Student: What surface does this minibinder cover on its target, a WapI family immunity protein from an unclassified Butyrivibrio? Here are the sequences.

Target: MILYEKKGLIGEMFSIESGSFSLELKPKVFEEDLKCPTNTILTVRLTSDGYSADSSMDVGARDVAVFAEGLKEVYDKLEGNVRLEEPYGEHNFIEFFAKTGGHIVVKGKLSSMGRNGHTQELSYESEIDQTDLKDFVRDLFADFSKYKL

Starting binder: MRDEEEKEFIELYYKVKKQVRKAALENDGEITKAEIERIVRLVFNRYADDDEARKRLRQILDELIKFADEPDAESALQELRKIFFRHFGELERR

This is the structural model for those sequences.
Amino acid sequence: MILYEKKGLIGEMFSIESGSFSLELKPKVFEEDLKCPTNTILTVRLTSDGYSADSSMDVGARDVAVFAEGLKEVYDKLEGNVRLEEPYGEHNFIEFFAKTGGHIVVKGKLSSMGRNGHTQELSYESEIDQTDLKDFVRDLFADFSKYKL
Amino acid sequence: MRDEEEKEFIELYYKVKKQVRKAALENDGEITKAEIERIVRLVFNRYADDDEARKRLRQILDELIKFADEPDAESALQELRKIFFRHFGELERR
């Protein structure tokens, strides 16, 4: 039997790889700023059907925890939807919703302003297989559940 | 009510906050007062360039004069929040 290293040991980055879709989230929580609605930066690296973005989302750690809980429900039940959105700013978002046949749709928008004020934006939508979400759902839920309080 | 103007102003603060944090993260957590001023001007000019916004921009920039030249980024953001929200009273009035 061949044993492979579990991805859960790399706990600061959360990833999805499914067909032509890939997503990497690297969070940084500003623990001294938890009262602020935007106390967490999610660095987002994404590819969807050949289009790529390196961007970010300013959110609350509690918002990520609630999102992770909702994503677990979508994953478990293969029904419903869940969305994580920046409460302010560019209102970047990531949304997952279930389709029939065990497929899940991921969609969203990433907008970023460069240092010179020019804005770039990617709107994306992809179908992903439920089995490709397993580690992402488990690991994000485990790491962020402590911020629900 | 007048919530629309307050919401727009709050949005400007959070746009500035995001850009300041992004710049600081790219520079080992450090930022200069000059960079904060540049970001504030950039955000206001991009998203809110009317007479009222220009008046508020001037008020904010005047208050930034008191900042150290190389402040701690998170401390600067806390002070910037106080500056932005001073006129709306609910969070900082004591």

Tutor: It covers several strands and their neighbouring loops. The binder's helix 1 lies across the target's Tyr88, Thr38, Phe30 and Ile41, among the acidic Asp33, Asp58, Glu86 and Glu90. Helix 2 meets the target's loop around Arg115. All structures and binding effects here are computed, not measured, and may be mistaken.

Student: Following p.Lys18Arg, how does the binder compare with the starting design?

Tutor: It is predicted to bind worse. The binder's Lys18, on helix 1, rests against the target's Asp58 and forms salt bridges with Glu86 and Glu90. Arginine gains hydrogen bonds to the target's Ser55 and Ser111 but gives up the Asp58 contact and the Glu90 salt bridge. The binder's Tyr14 and Lys17 also lose contacts, so the bulkier group may fit poorly despite having the same charge.

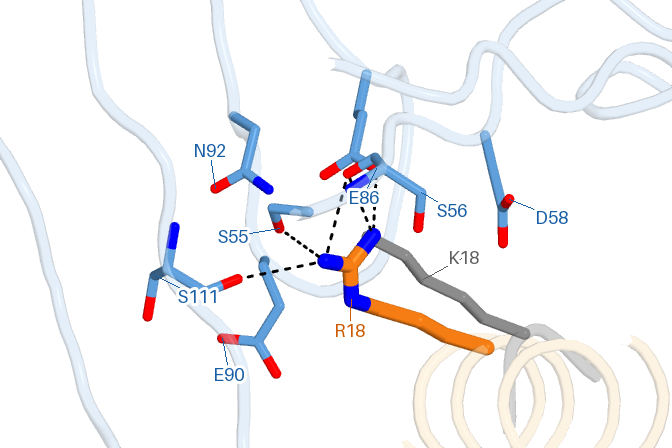
The edit p.Lys18Arg, with the old side chain in gray, the new one in orange and target residues, including Ser56, Asp58, Glu86 and Glu90, in blue. Throughout, dashed lines are the polar contacts of just the one model drawn; the description keeps to bonds found in a majority of the models.

Student: Does p.Leu25Val hurt binding?

Tutor: No, predicted binding is essentially unchanged. Leu25, further along helix 1, lies against the target's Lys28 and Ile41, while the shorter valine reaches only Lys28. The binder's Lys22 also loses hydrogen bonds, and its Lys18 gains contact with the target's Met57. A smaller hydrophobic residue seems adequate here, but the starting design remains the current lead.

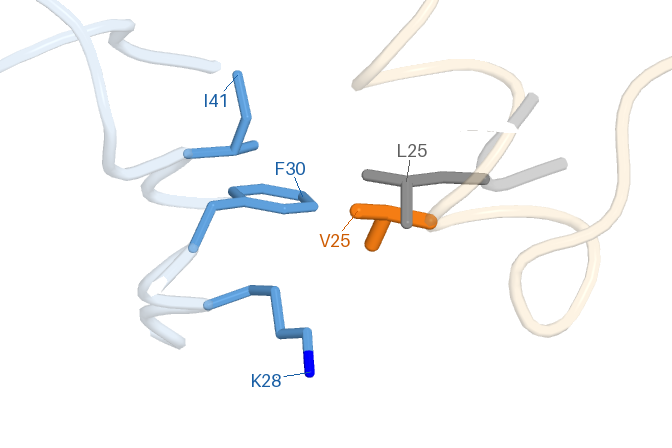
The edit p.Leu25Val beside the target's Lys28, Phe30 and Ile41.

Student: What happens to binding when the binder carries p.Gln78Leu?

Tutor: Predicted binding deteriorates. Gln78, on helix 4, has no lasting contact with the target. Leucine only grazes the target's Phe30 and Ile41, and the binder adopts a different pose. The added hydrophobic group may encourage a poorer placement, though such faint contacts explain little.

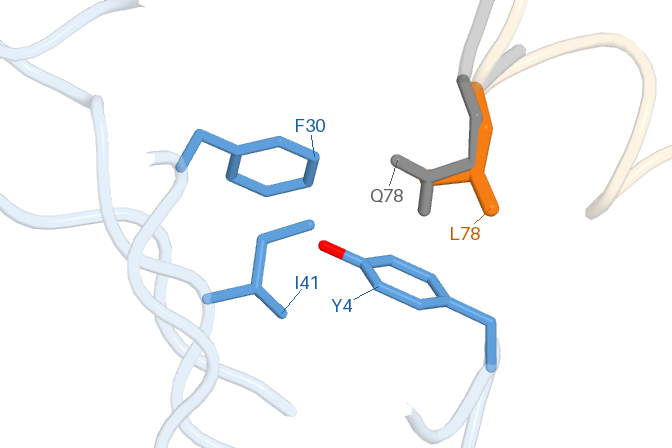
The edit p.Gln78Leu near the target's Tyr4, Phe30 and Ile41, with the old binder superimposed on the new pose.

Student: Can I order p.Arg21Asn without worrying about losing binding?

Tutor: No, binding is expected to drop. Arg21, on helix 1, lies along the target's Phe30 and Ile41, pairs with Asp33 and hydrogen-bonds to the Thr38 backbone. Asparagine keeps only Ile41, and the binder's Lys17 loses its own Asp33 salt bridge. Arginine probably suits this site because its long stem covers hydrophobic surface while its charged tip reaches an acid.

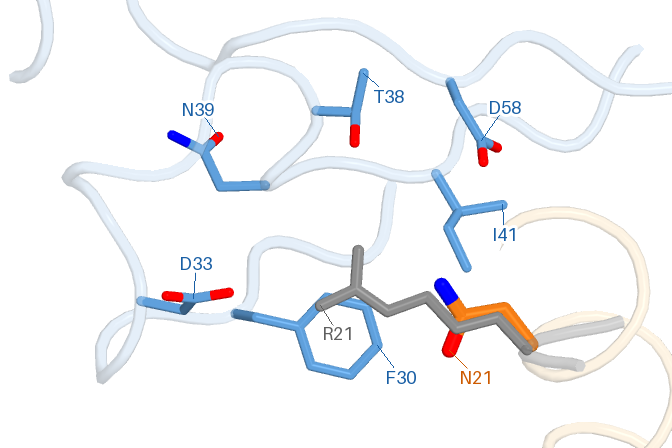
The edit p.Arg21Asn among the target's Phe30, Asp33, Thr38 and Ile41.

Student: How does p.Lys17Thr compare with the current lead?

Tutor: It is predicted to bind far worse. Lys17, a helical turn before Arg21, forms a salt bridge with the target's Asp33 and hydrogen-bonds to the side chain and backbone of Thr38. Short, neutral threonine holds none of these. The pose shifts, and the binder's Arg21 trades Asp33 for the target's Asp58, suggesting that the lysine helps position the whole helix.

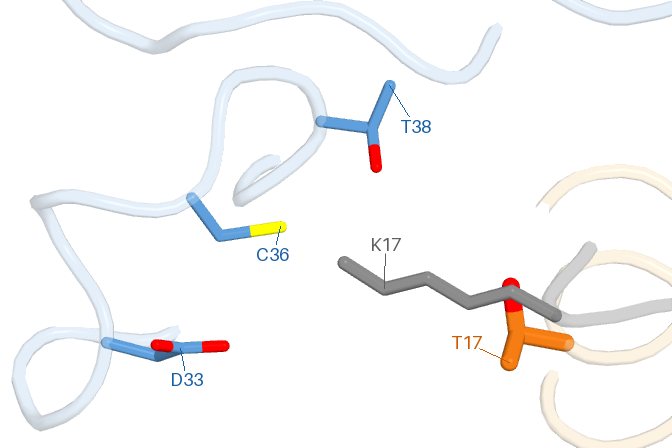
The edit p.Lys17Thr facing the target's Asp33, Cys36 and Thr38.

Student: Does p.Tyr14Trp/p.Lys17Phe/p.Leu25Ser hurt binding?

Tutor: Yes, severely, according to the prediction. No reliable pose emerges, so the new contacts are unknown. On helix 1, tryptophan enlarges a ring that sat against the target's Cys36, Pro37, Thr38 and Tyr88, phenylalanine removes the charge at 17, and serine removes hydrophobic bulk at 25. Losing Lys17 is a plausible cause, but these edits cannot be separated.

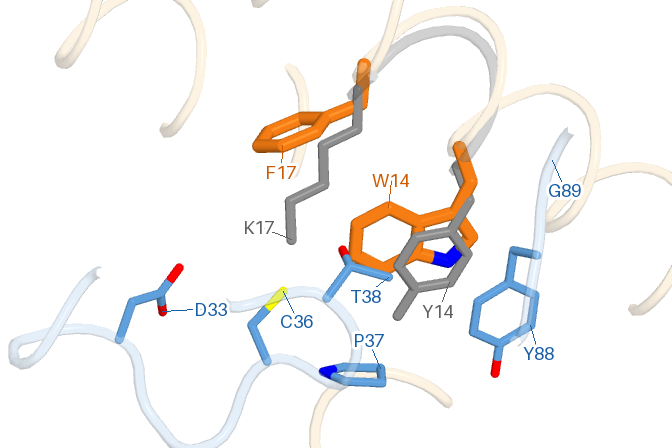
The edits p.Tyr14Trp/p.Lys17Phe with the target's Asp33, Cys36, Thr38 and Tyr88.

Student: What happens to binding with p.Lys15Thr?

Tutor: Predicted binding improves, and this design becomes the current lead. Lys15, on helix 1, hydrogen-bonds to the backbone of the target's Gly89, which threonine merely brushes. Meanwhile the binder's Lys18 and Lys22 gain contacts with the target's Ser56, although its Tyr14 loses Pro37 and Thr38. A shorter side chain may let the helix settle differently, but the contacts offer no clear explanation.

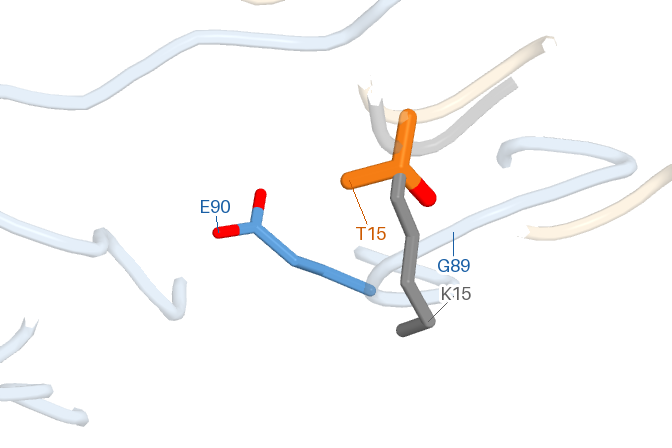
The edit p.Lys15Thr next to the target's Gly89 and Glu90.

Student: With Thr15 carried forward, can I order p.Glu11Gln without losing binding?

Tutor: Yes, predicted binding holds steady. At this early position in helix 1, glutamate and glutamine both lean on the target's Tyr88 and hydrogen-bond to the Gly89 backbone. The negative charge seems dispensable. With no gain, the current lead keeps Glu11.

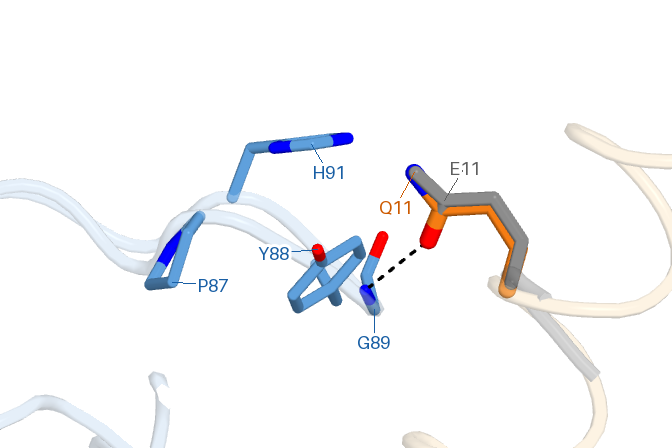
The edit p.Glu11Gln beside the target's Tyr88 and Gly89.

Student: Following p.Glu11Asp/p.Arg46Lys/p.Ala73Val, how does the binder compare with the current lead?

Tutor: It is predicted to bind comparably, and the edits are not kept. The shorter Asp11 retains the bond to the target's Gly89 but loses Tyr88. On helix 2, Lys46 preserves arginine's contacts with the target's Met113 and Thr119 and adds Gly117. On helix 4, Val73 skims the target's Phe30, where alanine had no stable contact. These conservative edits may each be harmless, or small effects may cancel.

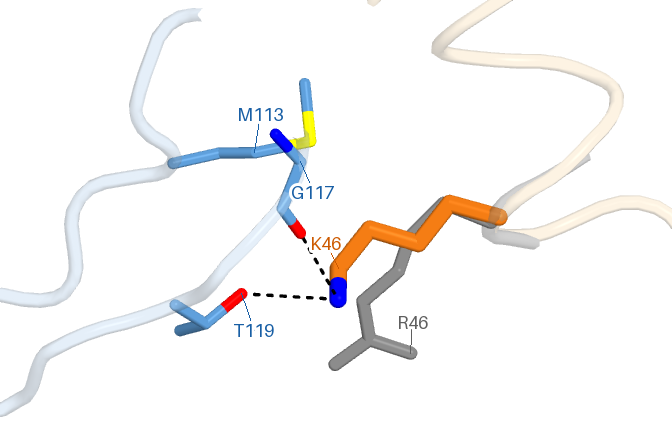
The edit p.Arg46Lys with the target's Met113, Gly117 and Thr119.

Student: Does p.Tyr14Asp/p.Lys18Arg/p.Leu42Gln hurt binding?

Tutor: Yes, the predicted loss is large, and the binder cannot be placed with confidence. Asp14 replaces the ring against the target's Cys36 and Tyr88 with a negative charge near an acidic surface. Arg18 was already unfavorable alone, and Gln42 on helix 2 replaces a leucine touching the target's Met113 and Gly117. Each edit's share is unknown.

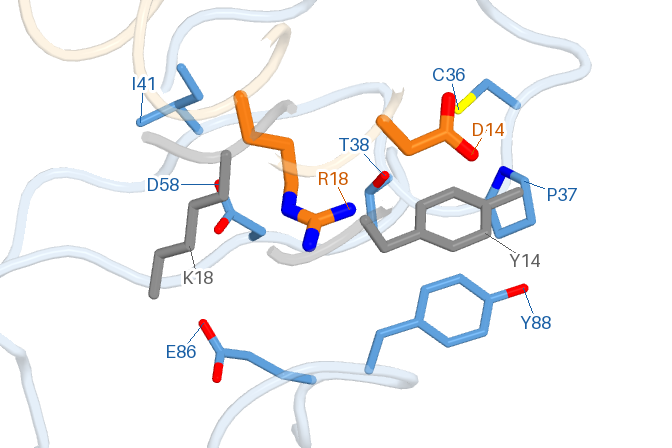
The edits p.Tyr14Asp/p.Lys18Arg among the target's Cys36, Asp58, Glu86 and Tyr88.

Student: What happens when the binder carries p.Lys17Ser/p.Lys18Tyr/p.Arg21Trp?

Tutor: Predicted binding deteriorates sharply, again without a trustworthy pose. These edits remove the positive side chains with which helix 1 engages the target's Thr38, Glu86, Glu90 and Asp33. Neither serine nor an aromatic ring can form a salt bridge, so the combination probably destroys the charge match.

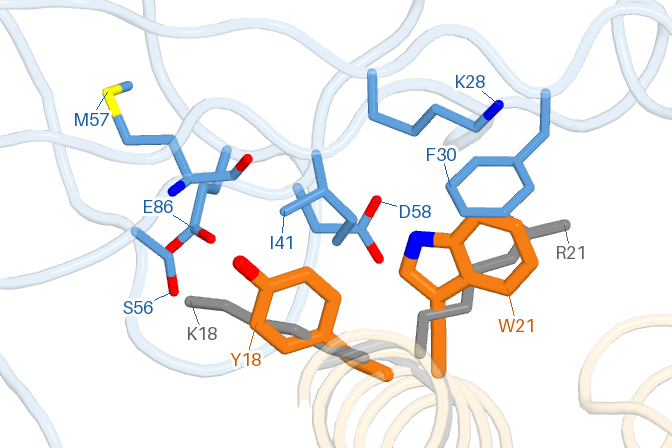
The edits p.Lys18Tyr/p.Arg21Trp near the target's Phe30, Ile41, Asp58 and Glu86, with the variant superimposed on the earlier design's pose.

Student: Can I order p.Tyr14Leu/p.Tyr47Leu/p.Glu74Ala without worrying about binding?

Tutor: No, binding is expected to fall. Leu14 keeps the target's Tyr88 but loses Cys36. Leu47, on helix 2, lacks tyrosine's contact with the target's Met113, and Ala74, on helix 4, gives up Phe30. The binder's Ile10 and Glu11 also come away from Tyr88. Smaller side chains probably leave the interface looser, though no single edit can be blamed.

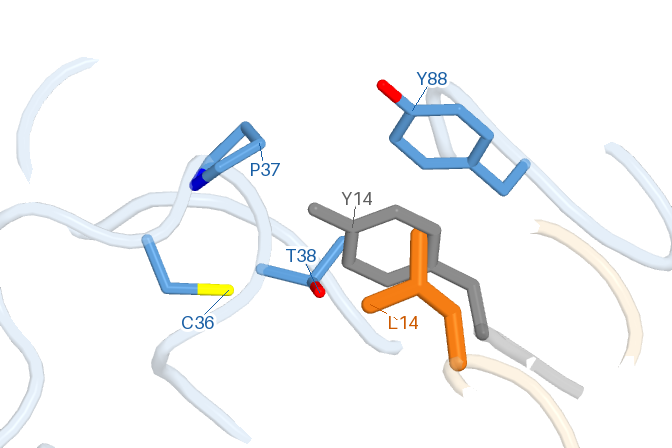
The edit p.Tyr14Leu beside the target's Cys36, Pro37, Thr38 and Tyr88.

Student: How does p.Tyr14His compare with the current lead?

Tutor: Predicted binding is comparable. Histidine keeps a ring against the target's Tyr88 and exchanges the Cys36 contact for a hydrogen bond to Thr38. That looks like an even trade, and the current lead stays as it is.

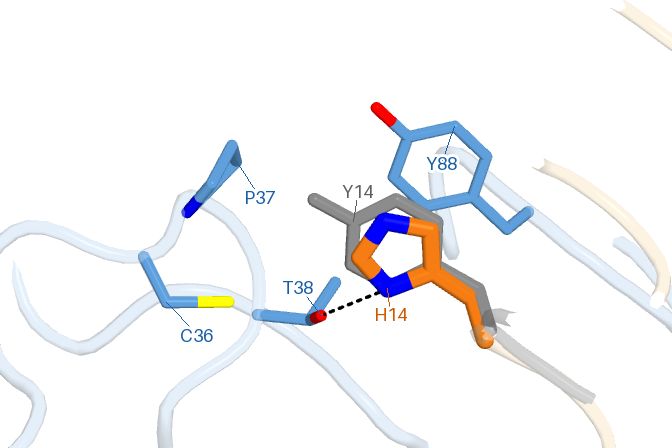
The edit p.Tyr14His with the target's Cys36, Thr38 and Tyr88.

Student: Does p.Arg38Lys hurt binding?

Tutor: No, computed binding is essentially unchanged, and the edit is not kept. The binder's Arg38, on helix 2, lies against the target's Arg115 and hydrogen-bonds to its backbone, which brings like charges together. Lysine hardly reaches it. Reduced repulsion may offset the lost contact.

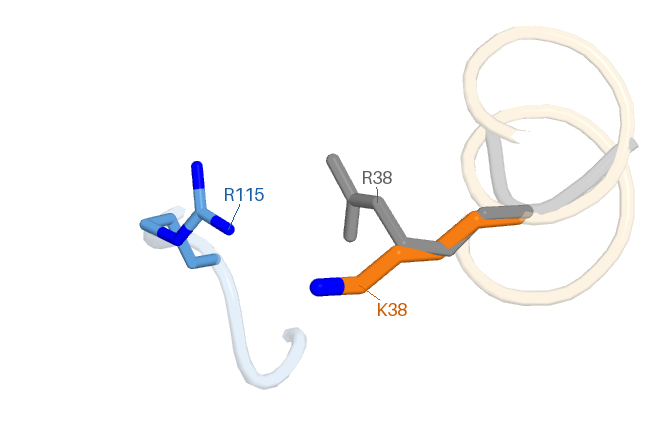
The edit p.Arg38Lys opposite the target's Arg115.

Student: What happens to binding with p.Tyr14His/p.Lys22Val/p.Leu42Asn?

Tutor: Predicted binding improves, making this the current lead. His14 again engages the target's Thr38 and Tyr88. On helix 1, Val22 meets the target's hydrophobic Ile41, whereas lysine lay against Ser56. On helix 2, Asn42 gives up leucine's contact with the target's Met113, keeps Gly117 and hydrogen-bonds to the Arg115 backbone. The binder's Tyr47 gains a hydrogen bond to the target's Glu90, while its Lys18 loses the salt bridge there. Since His14 alone made little difference, the gain probably involves Val22, Asn42 or the combination.

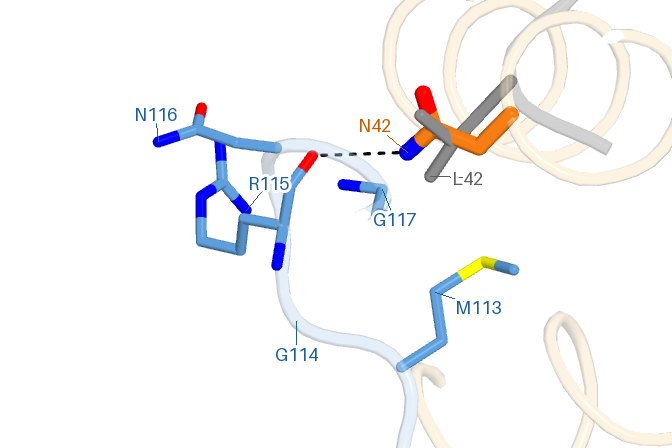
The edit p.Leu42Asn beside the target's Met113, Arg115 and Gly117.

Student: On that background, can I order p.Arg38Asn without losing binding?

Tutor: Yes, predicted binding holds steady. Asparagine retains the hydrogen bond to the target's Arg115 backbone, shedding both the side-chain contact and the nearby like charge. As with lysine, those effects may balance, and Arg38 stays.

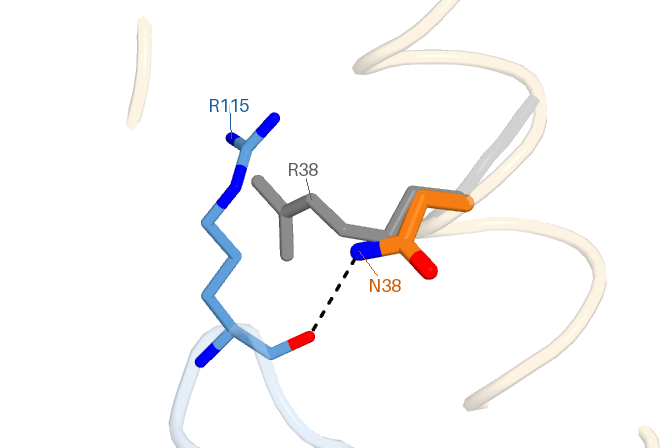
The edit p.Arg38Asn facing the target's Arg115.

Student: Which design is best overall?

Tutor: The one carrying p.Tyr14His/p.Lys15Thr/p.Lys22Val/p.Leu42Asn. It is predicted to bind far better than the starting design, with a confidently modelled interface.

Its sequence is: MRDEEEKEFIELYHTVKKQVRVAALENDGEITKAEIERIVRNVFNRYADDDEARKRLRQILDELIKFADEPDAESALQELRKIFFRHFGELERR

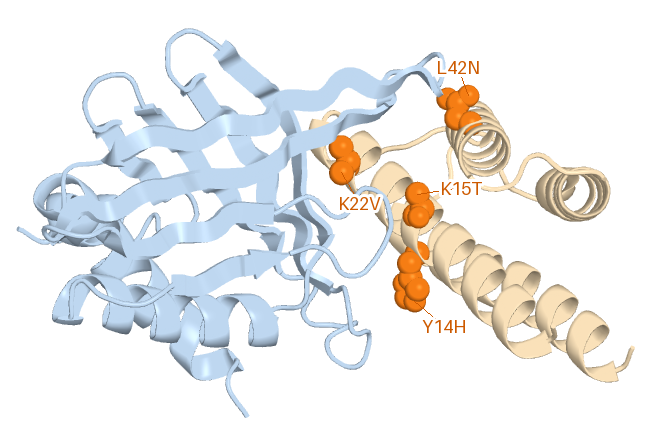
The whole final complex, with the target in pale blue, the binder in pale orange and side chains that differ from the start as orange spheres.

Student: So what does this target want from a binder?

Tutor: The predictions favor long, positive side chains on helix 1. In the best design, Lys17 engages the target's Thr38 and Asp58, Lys18 pairs with Glu86, and Arg21 spans Phe30, Ile41 and Asp33. Around them, the predictions favor tyrosine or histidine at 14 against the target's Tyr88, threonine over lysine at 15, and a hydrophobic residue at 25. Valine at 22 beside the target's Ile41 and asparagine at 42 beside its Arg115 are favored together with His14, with their separate contributions unresolved. Binder positions 11 and 38 tolerate the polar replacements tried.

The predictions argue against short, neutral residues at 17 or 21, arginine at 18 and leucine at 78. They also warn against shrinking the side chains at 14, 47 and 74 together, and against stripping helix 1 of the positive charges that face the target's acids.